Q: What does the starting design look like on its target, an FHA domain-containing protein from an uncultured Acetatifactor species? The binder is an antibody Fv, with its heavy chain (HC) and light chain (LC) each numbered sequentially.

Target: MIGRKSGQGIPIQIEVYAGRCRNKTASLELHDRLTIGSAADCDIIFDDSEVAPLHSCIRVDGDQVYIEDLGSPQGTALNGMRIQGQNRLRSGETISIGPVEFGLRYARPERGIV

Starting design: VH: QVQLQESGGGLVQPRGSLKLSCAASGFTFSDYWMNWVRQAPGKGLEWVARITTKEFNYATYYADSVRDRFTISRDDSQSMLYLQMNNLKTEDTGIYYCVRLDNKNQFDYWGQGTTLTVSS VL: DIQLTQSPSSLAVSAGEKVTMNCKSSQNDLNGIEFEVDVAWYRQKPGQSPKLLIYWDDTRYSGVPDRFTGSGSGTDFTLTISSVQAEDLAVYYCKQNFFPPTFGGGTKLEIK

A: Every structure and every effect on binding here comes from a computer model, not from measurement. Binder residues carry HC or LC, and unprefixed residues belong to the target.

HC W33 rests against G80, T94 and E101, and HC F56 against A77, G80 and S96, while HC N103 and HC N105 meet M81 and N79 in a target loop. LC F35 lies across the strand residues P11, I12, Q13, R105 and Y106. LC E36 pairs its backbone with Y106 and forms a salt bridge with R108. LC F98 touches G92 and R105, and LC F99 touches Y17.

Q: What happens with N to L at HC position 105 and F to Y at LC position 35?

A: Predicted binding is greatly reduced. The HC asparagine meets N79, and leucine removes its polar amide, while tyrosine adds a hydroxyl to the LC ring. The model cannot place this design reliably, so no new contacts show which mutation matters.

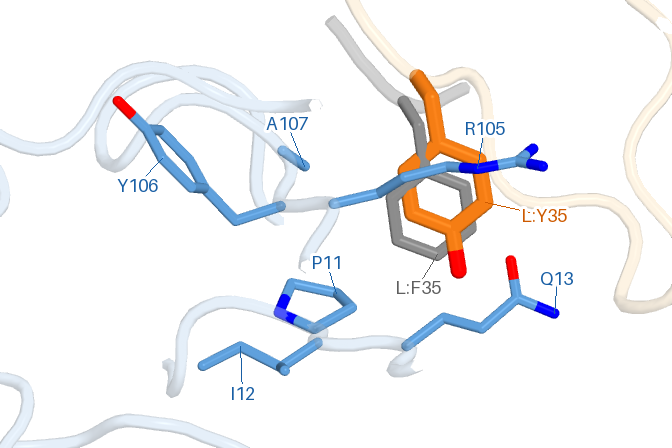
Overlay of F to Y at LC position 35 near target P11, Q13 and Y106, with the old side chain gray, the new one orange and target residues blue. Here and below, any dashes link polar atoms that lie close in one sampled model; only those that persist from model to model count as bonds in the text.

Q: And N to D at HC position 105 with N to G at LC position 97?

A: This ranks far below the starting design, and its placement is uncertain. Aspartate puts a charge where a neutral amide meets N79. LC N97 only grazes G92, but glycine might loosen CDR-L3.

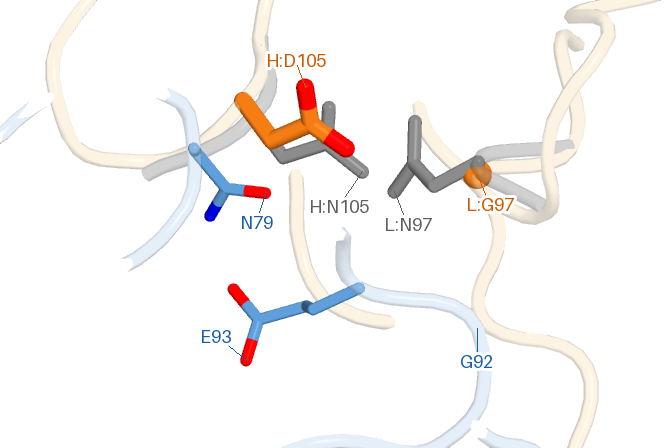
Overlay of N to D at HC position 105 and N to G at LC position 97, near target N79, G92 and E93.

Q: What about I to K at LC position 33 and F to N at LC position 98?

A: The design is much less likely to bind, by the model, which finds no dependable pose. Both mutations make a hydrophobic side chain polar, plausibly sacrificing the packing of LC I33 on P11 and of LC F98 on G92 and R105.

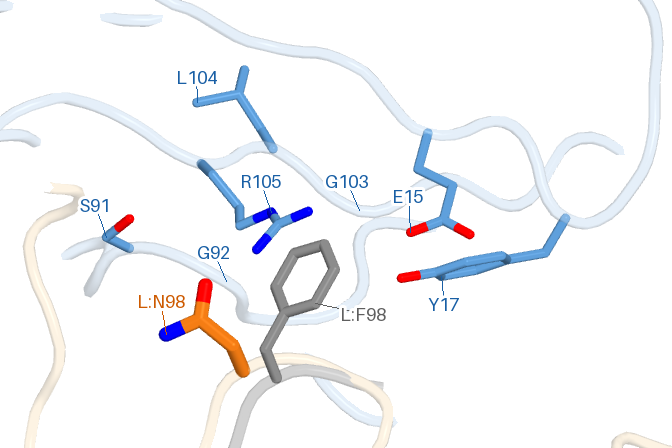
F to N at LC position 98, with target S91, G92 and R105.

Q: How do E to G at LC position 36 and F to I at LC position 98 fare?

A: They are predicted to diminish binding, so the starting design remains the running best. Glycine cannot keep the salt bridge to R108, and isoleucine has no flat ring to lay against G92 and R105. Without a reliable pose, these explanations are only inferences.

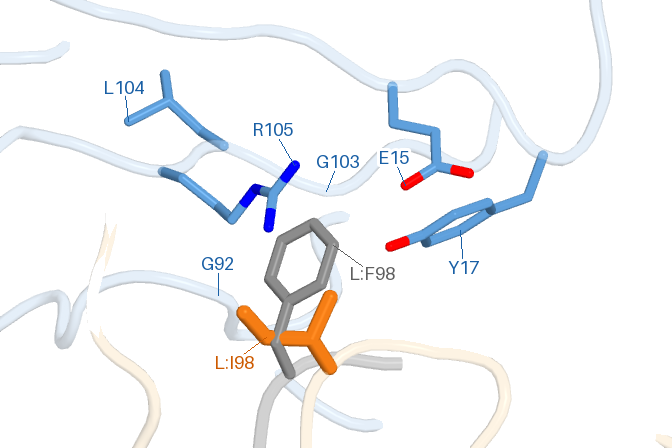
F to I at LC position 98, with target Y17, G92 and R105.

Q: What comes of D to N at HC position 102 with F to Y at LC position 35?

A: Predicted binding is greatly improved, and this becomes the running best. LC Y35 keeps the old ring's contacts and adds A107. Elsewhere, LC Q27 gains a hydrogen bond to R105, LC E36 gains one to the backbone of R108, and LC F98 reaches L104.

HC position 102 hardly touches N79 before or after, though losing its charge could matter. The same tyrosine ranks far lower alongside HC L105, so the partner mutation counts, and neither change here earns the credit alone.

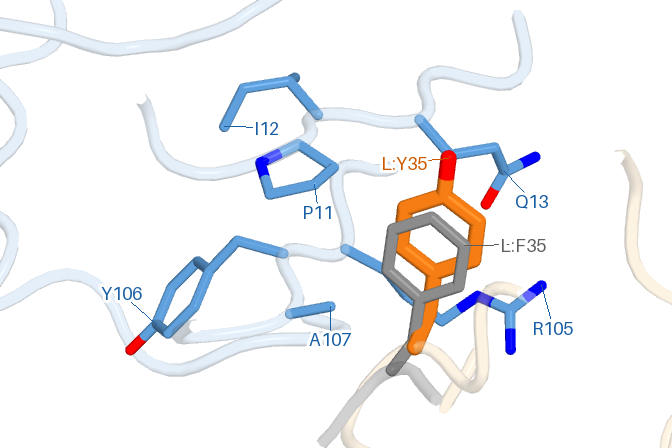
F to Y at LC position 35, with target P11, Q13, Y106 and A107.

Q: From there, what about T to E at HC position 52 and F to L at HC position 107?

A: The pair is predicted to boost binding, and both are carried forward. The contacts do not readily explain why. HC T52 just brushes E101, glutamate puts a like charge beside it, and HC position 107 has no stable target contact either way. HC W33 does gain contact with N79, while LC F98 loses L104.

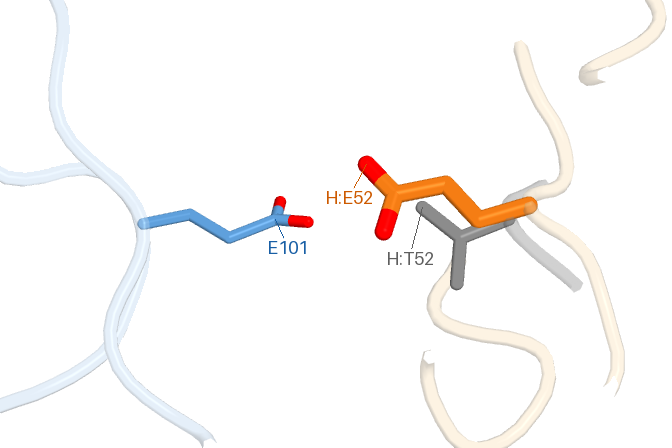
T to E at HC position 52, beside target E101.

Q: What do F to W at HC position 56 and F to H at LC position 99 do?

A: They rank lower than the running best. HC W56 keeps A77, G80 and S96 and adds a hydrogen bond to the G80 backbone. LC H99 still touches Y17 but lacks the backbone hydrogen bond that LC F99 makes to it. LC F98 regains L104, while LC E36 loses its packing against Y106. The losses may outweigh the gains.

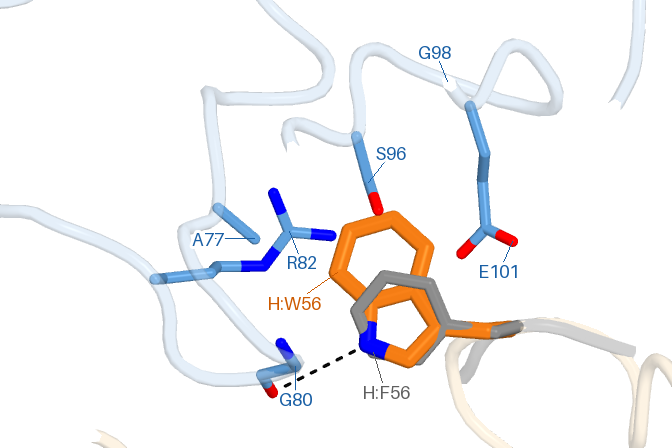
F to W at HC position 56, with target A77, G80 and S96.

Q: How about E back to T at HC position 52, with F to D at LC position 98?

A: This is predicted to be very damaging, and the pose shifts. Threonine removes the like charge near E101, and LC D98 forms a salt bridge with R105, both appealing on paper. But the ring's contact with G103 disappears, and burying a carboxylate against G92 may cost more than the bridge repays.

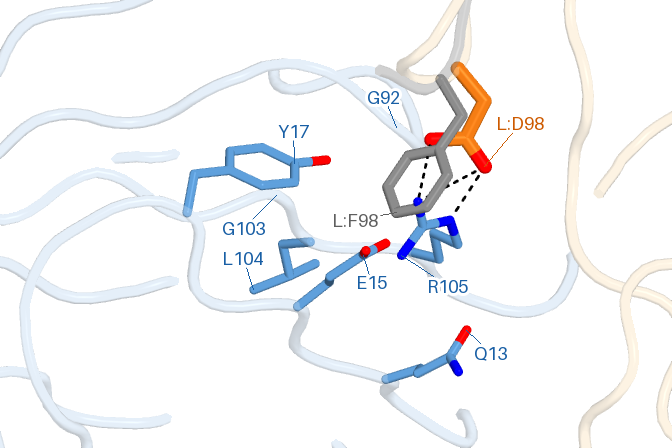
F to D at LC position 98, with target G92, G103 and R105.

Q: And I to L at LC position 33 with F to Y at LC position 99?

A: Predicted binding is reduced. Leucine still meets P11 and tyrosine still meets Y17, but the backbone hydrogen bond to Y17 is lost, as it is with histidine. That bond may depend on exactly how the ring sits.

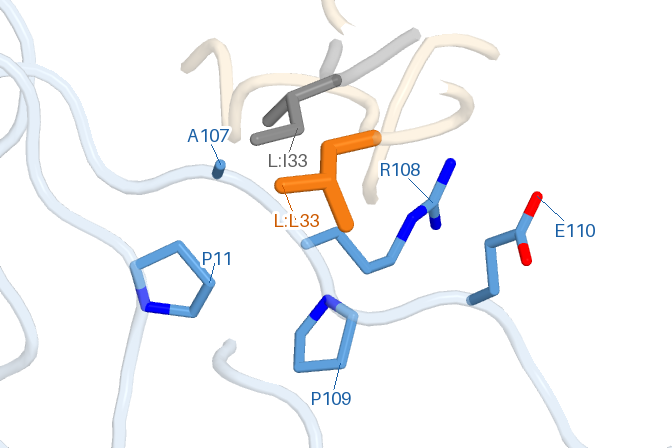
I to L at LC position 33, with target P11, A107 and R108.

Q: What is the effect of E to N at HC position 52 and F to Y at HC position 56?

A: Predicted binding is essentially unchanged, and neither mutation is kept. HC N52 replaces the like-charge pairing with a hydrogen bond to E101, which HC Y61 now also packs against. HC Y56 retains A77, G80 and S96. Tidier chemistry around E101 brings no net predicted gain in this pairing.

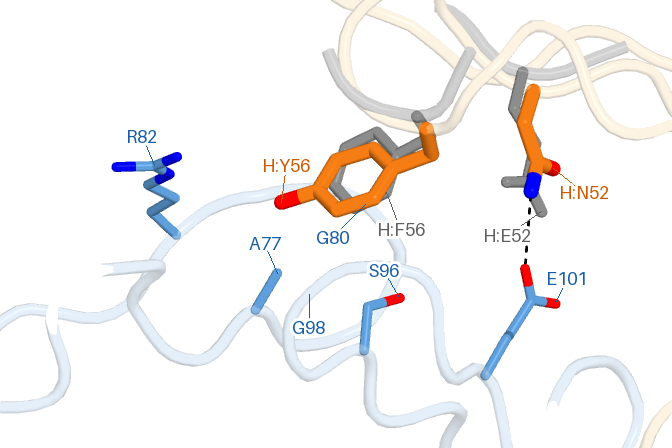
F to Y at HC position 56 and E to N at HC position 52, with target A77, G80, S96 and E101.

Q: What about N to D at HC position 103 and D to R at LC position 38?

A: By the model, this design is less likely to bind. HC D103 preserves the asparagine's contacts with N79 and M81. LC D38 only skims S91, whereas arginine reaches R90 and brings its positive charge close to both R88 and R90, so repulsion is a plausible cause. LC E36 also stops packing against Y106.

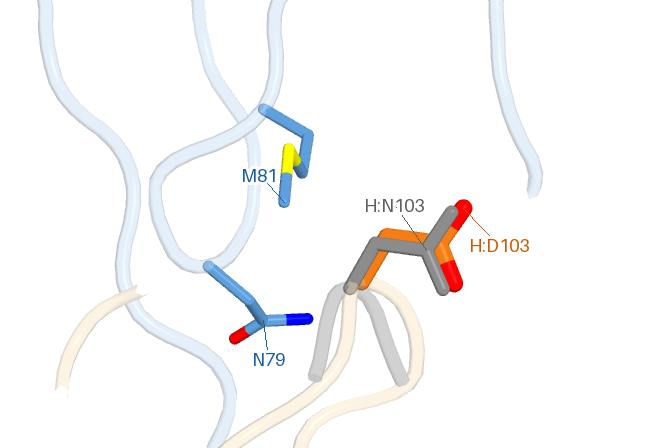
N to D at HC position 103, with target N79 and M81.

Q: How does N to D at HC position 105 do with F to W at LC position 98?

A: It ranks far lower, with no trustworthy pose. Aspartate again puts a charge by N79, and tryptophan may be too bulky for the phenylalanine's place against G92, G103 and R105.

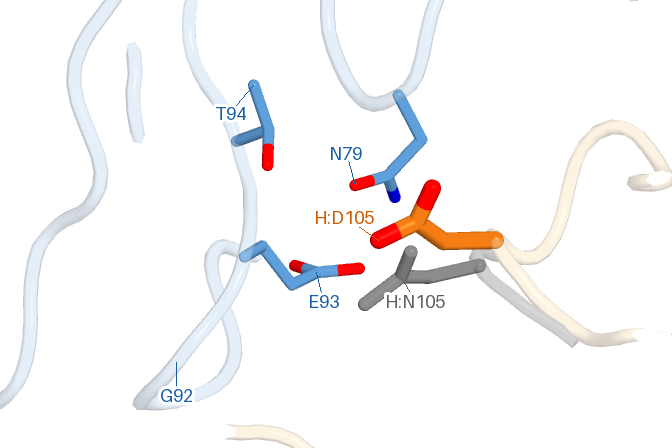
Overlay of N to D at HC position 105, with target N79, E93 and T94.

Q: And W to Q at HC position 33 with E to Y at HC position 52?

A: Predicted binding is sharply reduced, and the model settles on no clear arrangement. Glutamine gives up the broad ring covering N79, G80 and T94, while tyrosine adds bulk near E101. Either could be responsible.

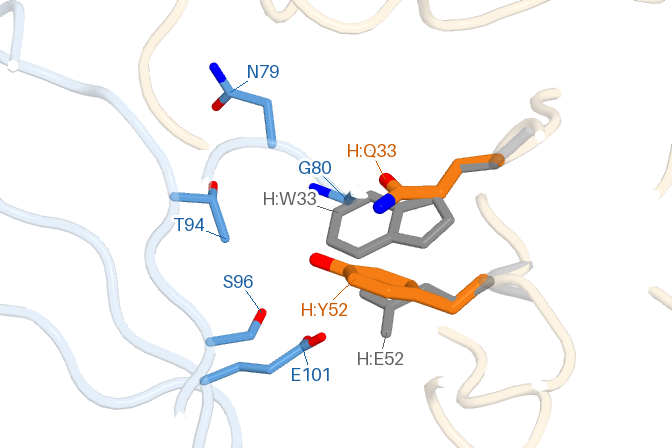
Overlay of W to Q at HC position 33 and E to Y at HC position 52, with target N79, G80, T94 and E101.

Q: What follows from E to T at LC position 36 and F to H at LC position 98?

A: The pair is predicted to be advantageous and gives the new running best. LC T36 loses the salt bridge and hydrogen bond to R108 but still packs there and keeps its backbone bonds to S91 and Y106. It adds contact with A107 and another hydrogen bond to the Y106 backbone. LC H98 leaves G103, stays against G92 and R105, and hydrogen bonds to S91 and R105, suggesting that a compact polar ring suits this spot.

Elsewhere, HC R50 bonds to T94, HC N105 reaches E93, and LC F99 pairs backbones with G92. HC N103 loses its bond to N79, and LC Y35 loses P11. The two mutations' shares cannot be separated.

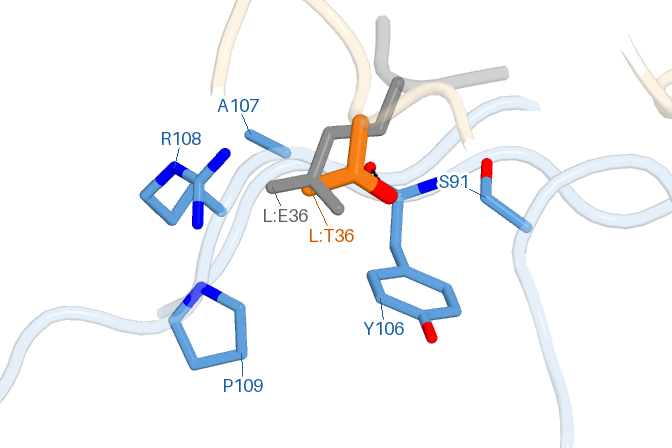
E to T at LC position 36, with target S91, Y106, A107 and R108.

Q: On that design, what about N to D at HC position 105 and F to D at LC position 99?

A: They are predicted to diminish binding severely, and the binder adopts a different pose. HC D105 leaves N79 and E93 for I83 and Q84, while LC D99 leaves Y17 and G92 for the backbone of R82. An acid near E93 and the loss of the ring on Y17 could each disfavor the earlier arrangement.

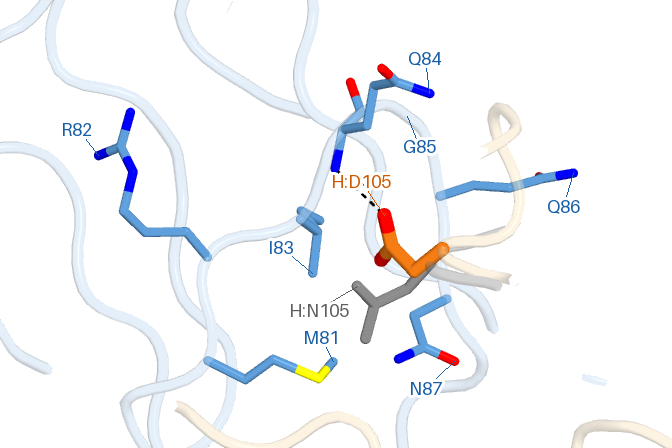
Overlay of N to D at HC position 105, with target R82, I83 and Q84.

Q: What happens with N to K at HC position 105 and I to Y at LC position 33?

A: The model rates this far less likely to bind and cannot place it with confidence. Lysine might seem a match for E93, but it may be too long for the asparagine's place by N79. Tyrosine could also crowd P11, where isoleucine rests.

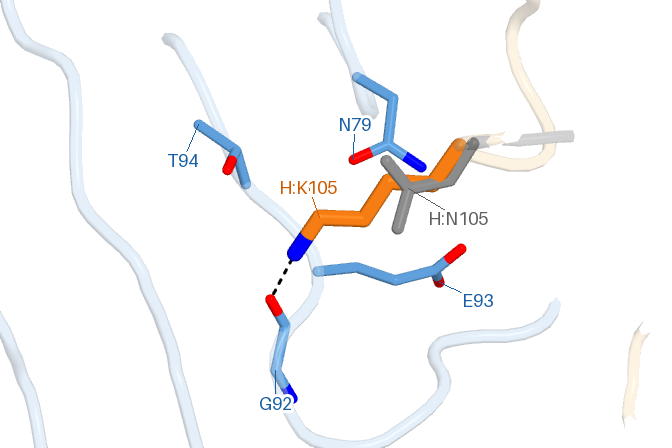
N to K at HC position 105, with target N79 and E93.

Q: And F to L at HC position 56 with D to E at LC position 29?

A: Predicted binding is greatly reduced. HC L56 keeps S96 but loses A77 and G80, which phenylalanine, tyrosine and tryptophan all reach, so that surface seems to need a ring. LC E29 loses the aspartate's faint touch on Q13. The links from HC R50 to T94, HC E55 to R82 and LC Y35 to Q13 also go, and new HC contacts with N79, M81 and E101 apparently do not compensate.

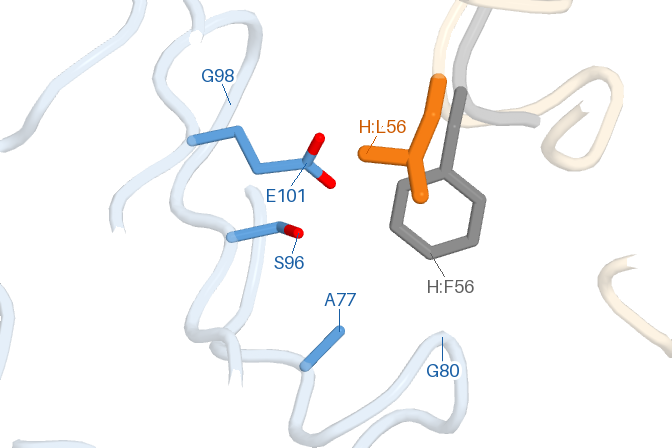
F to L at HC position 56, with target A77, G80 and S96.

Q: Which design is best overall?

A: It is the one carrying HC E52, HC N102, HC L107, LC Y35, LC T36 and LC H98. It ranks far above the start, and its interface is predicted with confidence.

Final design: VH: QVQLQESGGGLVQPRGSLKLSCAASGFTFSDYWMNWVRQAPGKGLEWVARIETKEFNYATYYADSVRDRFTISRDDSQSMLYLQMNNLKTEDTGIYYCVRLNNKNQLDYWGQGTTLTVSS VL: DIQLTQSPSSLAVSAGEKVTMNCKSSQNDLNGIEYTVDVAWYRQKPGQSPKLLIYWDDTRYSGVPDRFTGSGSGTDFTLTISSVQAEDLAVYYCKQNHFPPTFGGGTKLEIK

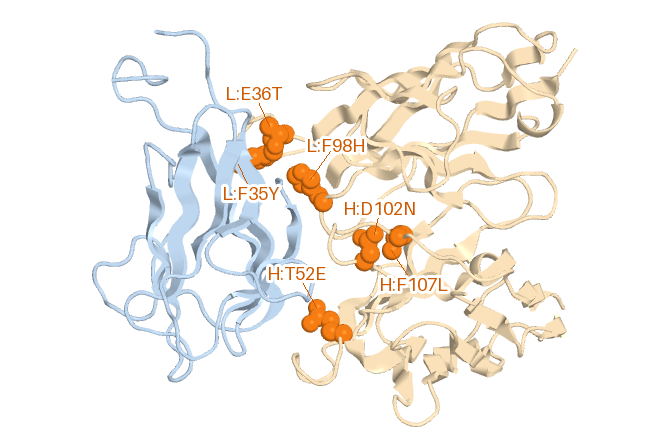
The whole final complex, with the target pale blue, the binder pale orange and side chains that differ from the start as orange spheres.

Q: What does this target want from a binder?

A: The predictions favor aromatic rings at the main packing sites: HC W33 on N79, G80 and T94, HC F56 or a tyrosine on A77, G80 and S96, LC Y35 across I12, Q13, R105 and Y106, and LC F99 on Y17. LC I33 adds a hydrophobic contact with P11. Between these, they favor compact polar side chains: LC T36 bonding to the Y106 backbone, LC H98 bonding to S91 and R105, and HC N105 against N79 and E93.

They disfavor leucine or a charge at HC position 105, a positive charge near R88 and R90, and giving up the rings, even for a salt bridge. Because the mutations come in pairs, each single-position preference remains an inference.